Tuning an antibody against a helix-turn-helix protein

The target is a helix-turn-helix domain-containing protein from Ktedonobacterales: MSQRRSDVVLAPVMQSGDVPLLLLTITQAAQRLNVSRSLLYDLVLSGEMVSIKIKKARRIPVAELEAFIQKQLQGGKDDE

The starting binder is an antibody Fv: VH: QVQLQQSGAEVMKPGASVKISCKGTGYTFTDYNIEWVKQRPGHGLERIGEIEPYEGTTNYNEKFRGKATFTADKSSKTAYMQLSSLTSEDSAVYYCARDNFRFGSFDYWGQGTSVTVSS VL: DVLMTQTPLSLPVSLGDQASISCRSSQSYDGNDLNNSLEWYLQKPGQSPKLLIYKVSNRASGVPDRFSGSGSGTDFTLKISRVEAEDLGVYYCFQEYGSSMTFGGGTKLEIK

Predicted complex (target, then binder):
Amino acid sequence: MSQRRSDVVLAPVMQSGDVPLLLLTITQAAQRLNVSRSLLYDLVLSGEMVSIKIKKARRIPVAELEAFIQKQLQGGKDDE
Amino acid sequence: QVQLQQSGAEVMKPGASVKISCKGTGYTFTDYNIEWVKQRPGHGLERIGEIEPYEGTTNYNEKFRGKATFTADKSSKTAYMQLSSLTSEDSAVYYCARDNFRFGSFDYWGQGTSVTVSS
Amino acid sequence: DVLMTQTPLSLPVSLGDQASISCRSSQSYDGNDLNNSLEWYLQKPGQSPKLLIYKVSNRASGVPDRFSGSGSGTDFTLKISRVEAEDLGVYYCFQEYGSSMTFGGGTKLEIK
């Protein structure tokens, strides 16, 4: 449990001195969403999760994870 | 034919480091992650972590953070695992495996590398 | 981490019997993610493990149709419809849920 909000506010979503990753591997993205890589990749293949390629390396933007979560909170898959 | 060929058995002293290799042939090496797995007698299988060989990005089981270090060499199609500060608890057979995630997290396995930490 | 409990620990059978091996997760899921990740492996004596089943019920290439996987939620089962001598070994389930990627403890299949 956090003892105080001021102690926990040490940039929980903002960088403190290091630049956080903008792009995640499939494994990293699945871990951030607390799902399997298989489920995450199914979302990518269906178009529900946008990915990009840098040369041959597939990556998931952190902004796309945030957008996906926002869609689930506001209307879920029915808004597709 | 997909094959993962591992380096030979190692007998090590406590406190030393060891580096195990895993060469992948019969497929496009950079298209699949390489997983590493530990098997001690009586303890079953434990996942150590993975490496994406194209860029060298790694993901470790937290239990093995600081113990295991993964690297890969695209040109030789070889992944490596280094184990540091060896103790008797590191005596095990270590496997590499190809990660085909939607079609099996460990779809092809190397033959295993026995590491024995004596004394 | 998600704990995967396999039962029984040891399963002696006669050739030709049906065998059933259980894998139960410590997490109570609504089921969808384990239904996308649960895998089964066989390690025969003196050999590396081999993939049998992925995504709960899909047989890997070259796996005989006497092997079948099923289950959902927290409870998963591997069945062997007619046990053959070559089926001896230790069976492991494997799950992936977020950062938890764990094997079950194993079930040893023994021929009487």

Binder residues carry HC (heavy chain) or LC (light chain), and residues without a prefix belong to the target. Numbering is sequential along each chain. All structures and outcomes here are computed, with no experiment behind them.

The site combines a helical face, including T27, Q31, R37, S38, Y41 and D42, with a basic loop and strand running from K55 to R59. In the starting model, R37 forms salt bridges with HC E35, HC E50, HC D99 and LC E96, while the second heavy-chain binding loop, CDR-H2, faces the basic stretch. Each trial modifies the best design so far, called the reference, and is judged against it.

1. If HC Y54E is made in CDR-H2, does predicted binding suffer? No, it improves. The tyrosine lies against K55, K56 and A57, whereas the glutamate keeps only the contact with K56. No salt bridge appears, but a negative side chain plausibly suits this lysine-rich loop better than an aromatic ring does. This variant becomes the reference.

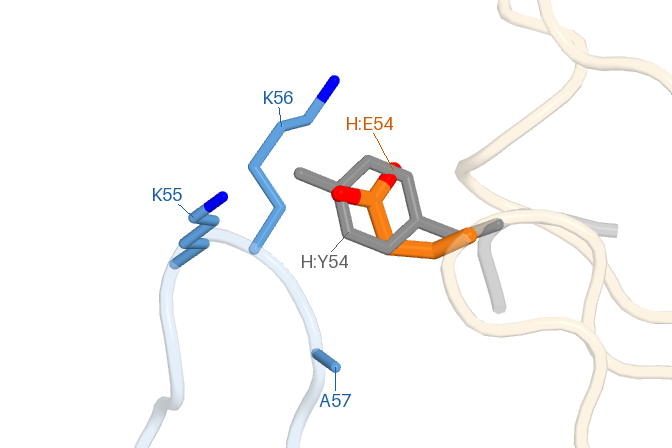
HC Y54E beside K55, K56 and A57, with the old side chain gray, the new one orange and target residues blue. These views use one predicted model apiece and draw its polar contacts as dashes; only those that persist from model to model count as bonds in the text.

2. What does HC E55D, one position along, do to the modelled bound state? It destabilises it. The glutamate only grazes A57 and R59, while the shorter aspartate forms a salt bridge with R59. Elsewhere, HC E52 gains contact with T25 and HC F101 loses I26. That lost hydrophobic contact may outweigh the new charge pair. The change is dropped.

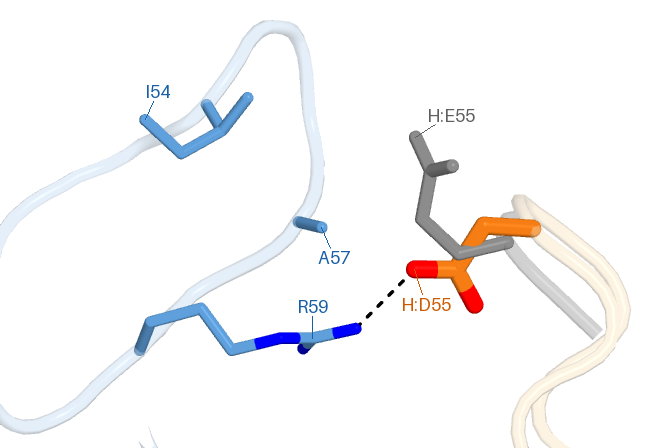
HC E55D with I54, A57 and R59 of the target.

3. Is the binder expected to bind better or worse after HC E54Y and HC R102A? Worse. The restored tyrosine touches K55 and A57 in place of K56. In CDR-H3, alanine meets S38 and Y41 but gives up arginine's contact with L45 and its salt bridge to D42. HC F103 picks up Y41 and L45, while HC F101 loses R37. Undoing trial 1 probably contributes, so the alanine's own effect is unclear. Neither change is kept.

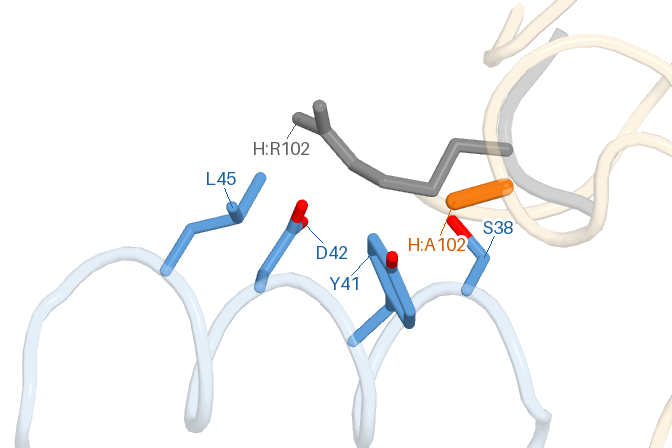
HC R102A near S38, Y41, D42 and L45.

4. Would predicted binding suffer with HC E52L and HC T57S, both in CDR-H2? Yes, severely. In the reference, HC E52 forms a salt bridge with R59, and HC T57 hydrogen-bonds to the same arginine while resting on T25. The variant cannot be placed reliably on the target, so its contacts are unknown. Leucine's inability to pair with R59 is a likely cause, though the two changes are not separated. The reference stands.

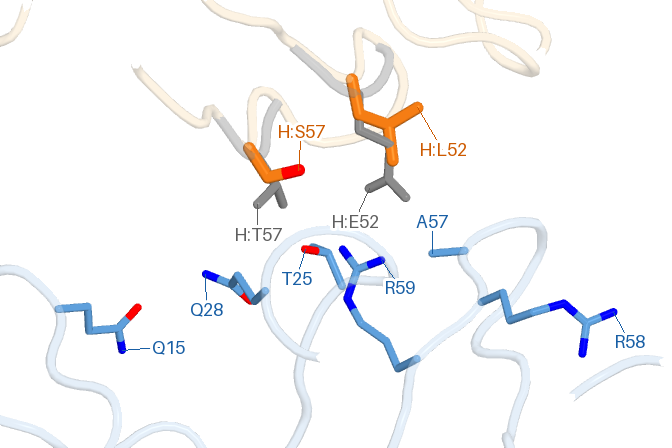
HC E52L and HC T57S with target residues including T25, A57 and R59.

5. How does LC E96Y, in CDR-L3, affect the computed complex? It greatly destabilises it. The glutamate sits against S36 and R37, holding the latter through both a salt bridge and a hydrogen bond to its backbone. With tyrosine, no dependable binding arrangement emerges. A bulky neutral ring presumably cannot replace an acid in this role, and the glutamate stays.

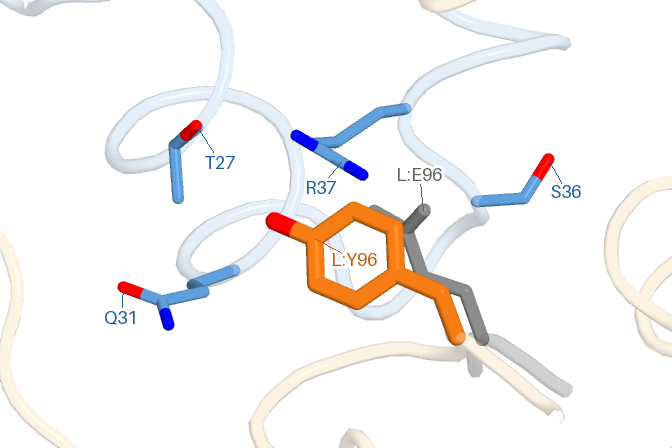
LC E96Y alongside T27, Q31, S36 and R37.

6. Does HC E52D make predicted binding better or worse? Far worse. Aspartate keeps the charge that pairs HC E52 with R59, yet the model no longer settles on a trustworthy complex. As the side chain is just one methylene shorter, this position seems to need reach as well as charge. The change is discarded.

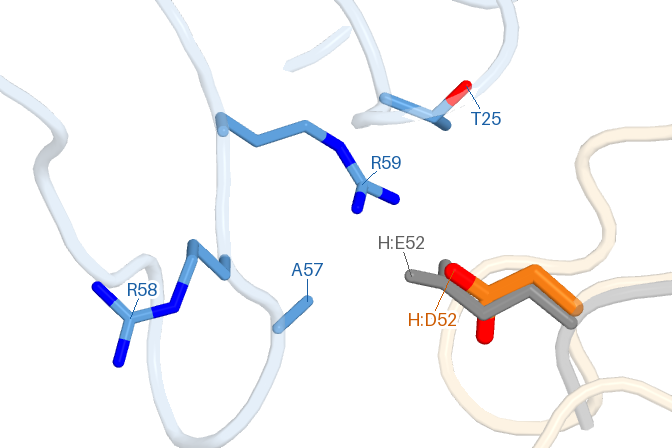
HC E52D laid onto the earlier design's pose, near T25, A57, R58 and R59.

7. If HC T30W and HC S105D are made together, is binding expected to suffer? Yes, it is. In CDR-H1, tryptophan reaches K56 where threonine has no lasting contact. In CDR-H3, aspartate turns serine's hydrogen bond with R37 into a salt bridge. Both look like gains, so the contacts do not explain the result, although another acid may be costly among those already around R37. Neither change carries forward.

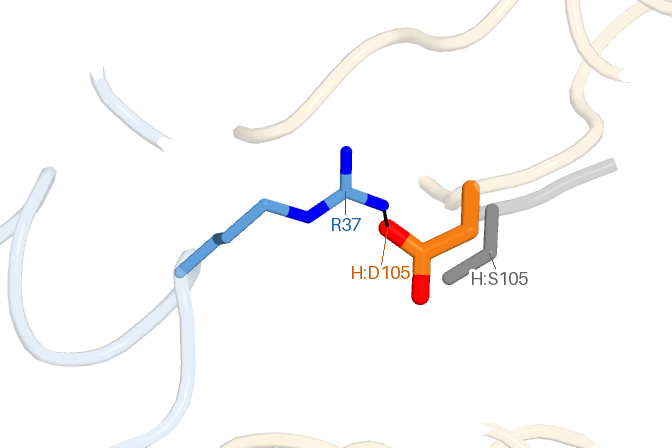
HC S105D next to R37 of the target.

8. What is the impact of HC E54D and LC S99T on the modelled bound state? It becomes less stable. Aspartate only skims K56 and A57, where glutamate rests against K56. In CDR-L3, threonine makes fuller contact with Q31 than serine does. The shorter acid may lack the necessary reach, but either change could be responsible. The reference is unchanged.

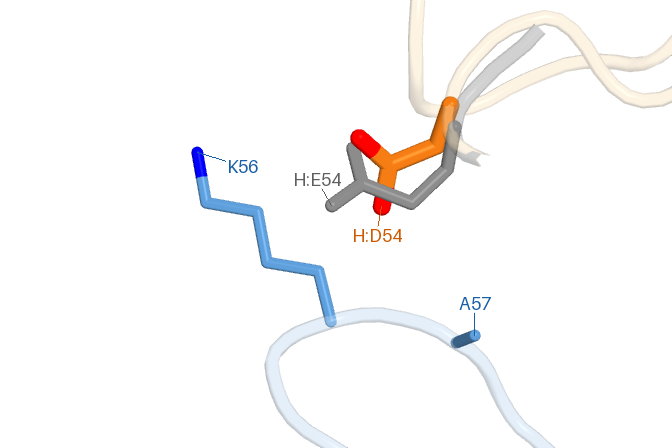
HC E54D beside K56 and A57.

9. Would predicted binding be stronger or weaker after HC D31Y and HC T58G? Much weaker. Neither original residue, in CDR-H1 and CDR-H2 respectively, touches the target steadily in the reference, and the variant has no reliable placement, so contacts offer no explanation. Glycine might loosen its loop, or losing an acid might reduce attraction to the basic stretch. Both changes are dropped.

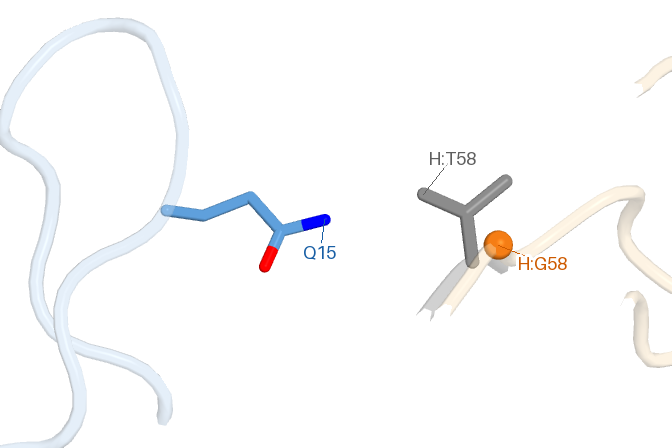
HC T58G with Q15 of the target.

10. Do LC N36L and LC M101E harm modelled binding? Yes, badly. In the reference, LC N36 in CDR-L1 hydrogen-bonds to S38 through its backbone, and LC M101 in CDR-L3 lies against R37. The variant's position on the target is uncertain. Leucine could disturb the loop's shape, or glutamate could add too much negative charge near R37. The reference stays.

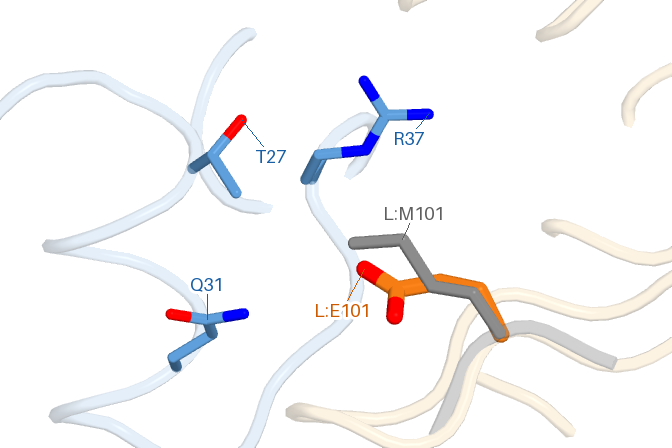
LC M101E near T27, Q31 and R37.

11. How does the computed bound state respond to HC T57V and HC R102K? It is stabilised. Valine keeps threonine's contact with T25 but loses the hydrogen bond to R59. Lysine stays against Y41 and L45 without arginine's salt bridge to D42. Elsewhere, HC F101 gains Y41 and LC N35 hydrogen-bonds to the backbone of S36, while LC Y97 leaves N34 and LC G98 loses its backbone hydrogen bond with V35. Packing may matter more than polar links at the two changed positions, though neither change can be credited alone. The pair enters the reference.

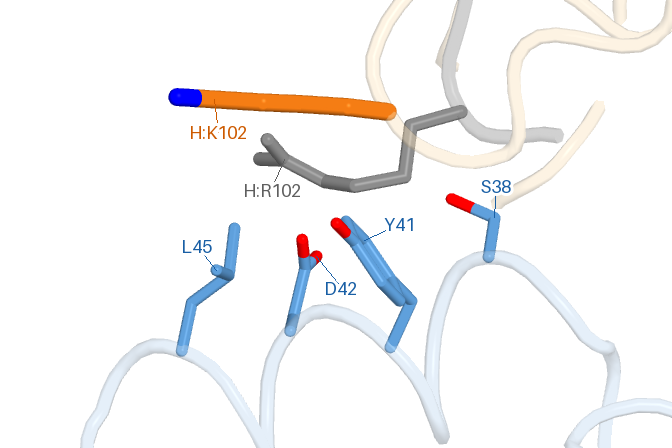
HC R102K with S38, Y41, D42 and L45.

12. Should we expect better or worse binding after HC S105R and LC L34F? Worse, by prediction. Serine is in only light contact with R37, whereas arginine presses a positive charge against it. R37 loses its salt bridges to HC E35 and HC E50, though it also escapes the nearby like charge of HC R47. In CDR-L1, phenylalanine touches V35 and L39 just as leucine does, making the arginine the likelier cause. Neither change is kept.

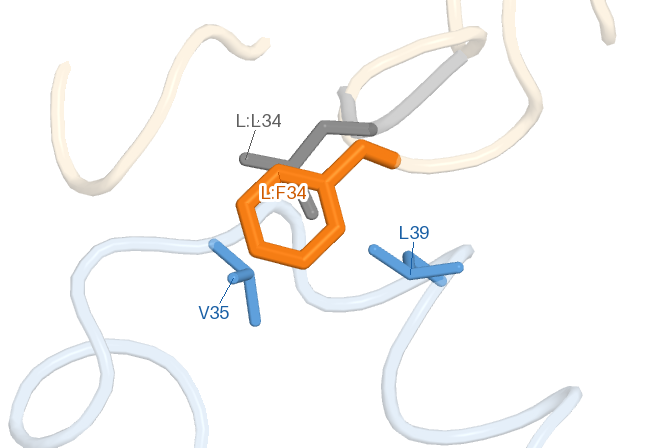
LC L34F beside V35 and L39.

13. If HC E55M and HC D99F are made, does predicted binding suffer? No, it improves. Methionine settles against A57, which glutamate hardly reaches. In CDR-H3, phenylalanine trades a salt bridge with R37 for packing against it. LC S37 gains a hydrogen bond to S36 and LC G98 regains its bond with V35, while HC K102 loses L45 and LC N35 its bond to S36. Aromatic rings pair well with arginine, and R37 may already have enough acidic partners, but the credit belongs to the two changes together. Both join the reference.

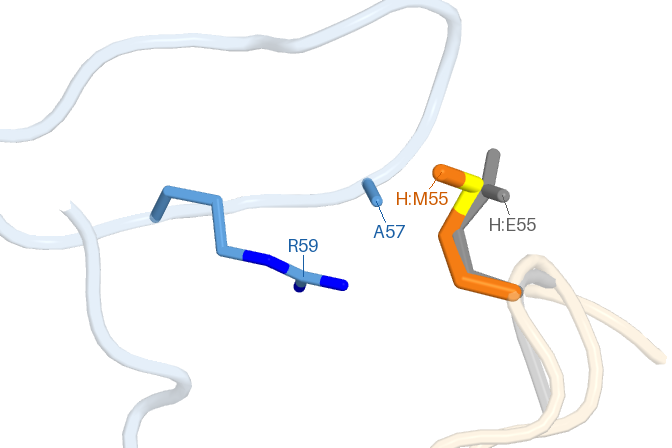
HC E55M near A57 and R59, with the old binder laid onto the new pose.

14. What effect do HC V57A and LC S99P have on the modelled complex? Its stability is about the same. Alanine only brushes T25 and R59, giving up valine's firmer contact with T25, while proline meets Q31 as serine does. HC M55 gains contact with I54, perhaps offsetting the loss. With no clear benefit, the reference is retained.

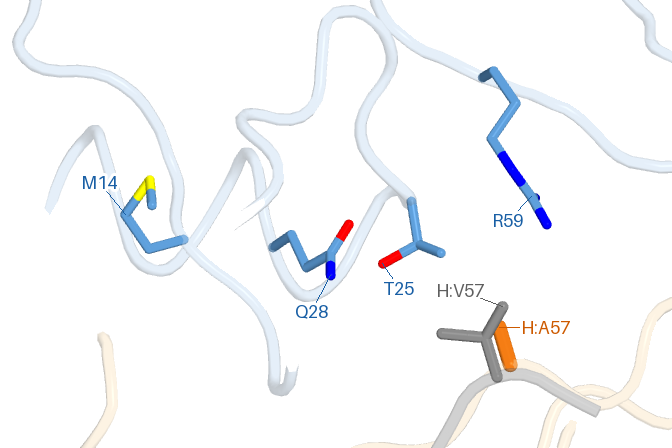
HC V57A with M14, T25, Q28 and R59.

15. Is predicted binding better or worse after HC G104D, in CDR-H3? Far worse. Glycine scarcely meets S38, whereas aspartate sits against it. Meanwhile HC K102 loses Y41 and LC S99 loses Q31. There may be little room for a side chain here, or the loop may need glycine's backbone freedom. The glycine stays.

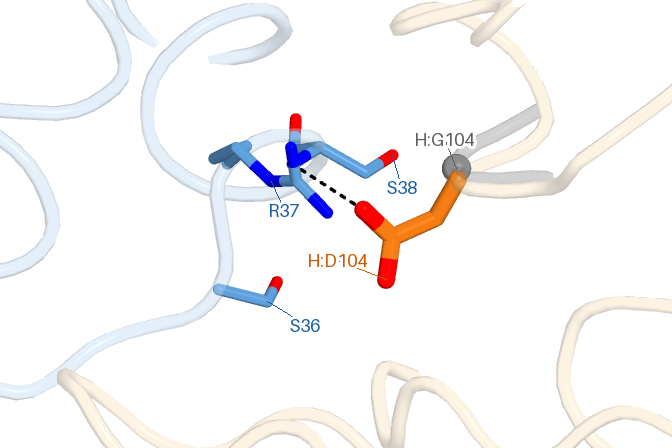
HC G104D next to S36, R37 and S38.

16. Would HC F101Y and HC G104P, both in CDR-H3, weaken computed binding? Yes, they would. Tyrosine keeps phenylalanine's contacts with I26, R37 and Y41. Proline comes up against S38, and HC K102 again loses Y41. The echo of trial 15 points to the loss of glycine, though the tyrosine may contribute. Neither change is adopted.

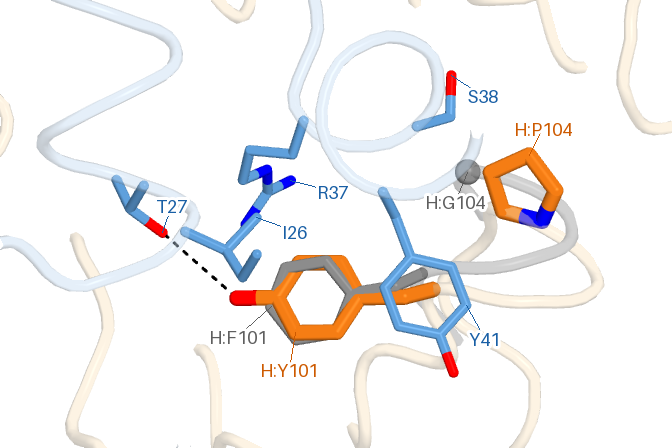
HC F101Y and HC G104P with I26, T27, R37, S38 and Y41.

The best design comes from trial 13 and is predicted to bind far better than the start. It carries HC Y54E, HC E55M, HC T57V, HC D99F and HC R102K, with the light chain unchanged: VH: QVQLQQSGAEVMKPGASVKISCKGTGYTFTDYNIEWVKQRPGHGLERIGEIEPEMGVTNYNEKFRGKATFTADKSSKTAYMQLSSLTSEDSAVYYCARFNFKFGSFDYWGQGTSVTVSS VL: DVLMTQTPLSLPVSLGDQASISCRSSQSYDGNDLNNSLEWYLQKPGQSPKLLIYKVSNRASGVPDRFSGSGSGTDFTLKISRVEAEDLGVYYCFQEYGSSMTFGGGTKLEIK

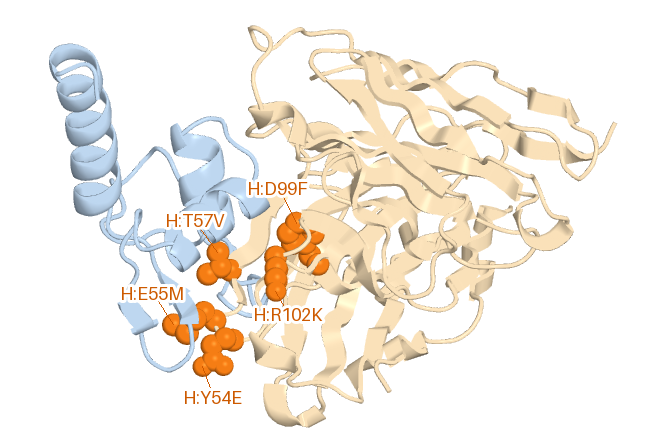
The final complex, with the target pale blue, the binder pale orange and side chains that differ from the start as orange spheres.

The predictions favor a binder that surrounds R37 with both acids and nonpolar surfaces. HC E35, HC E50 and LC E96 supply salt bridges, while HC F99, HC F101 and LC M101 supply packing. Along the basic stretch, they favor glutamate at HC 52 for R59 and at HC 54 for K56, flanked by nonpolar residues at HC 55 and HC 57. HC K102 against Y41, LC K55 paired with D42, and hydrogen bonds from HC N59, LC S37 and the backbone of LC G98 round out the interface.

The clearest things to avoid are shortening HC E52, replacing LC E96 with an aromatic ring, and putting an acid in place of HC G104. Paired changes also argue, less firmly, against proline at HC 104, either charge at HC 105 and an acid at LC 101. On this target, the predictions do not reliably reward an extra salt bridge, and appear to favor side chains that fit well around the existing charge pairs.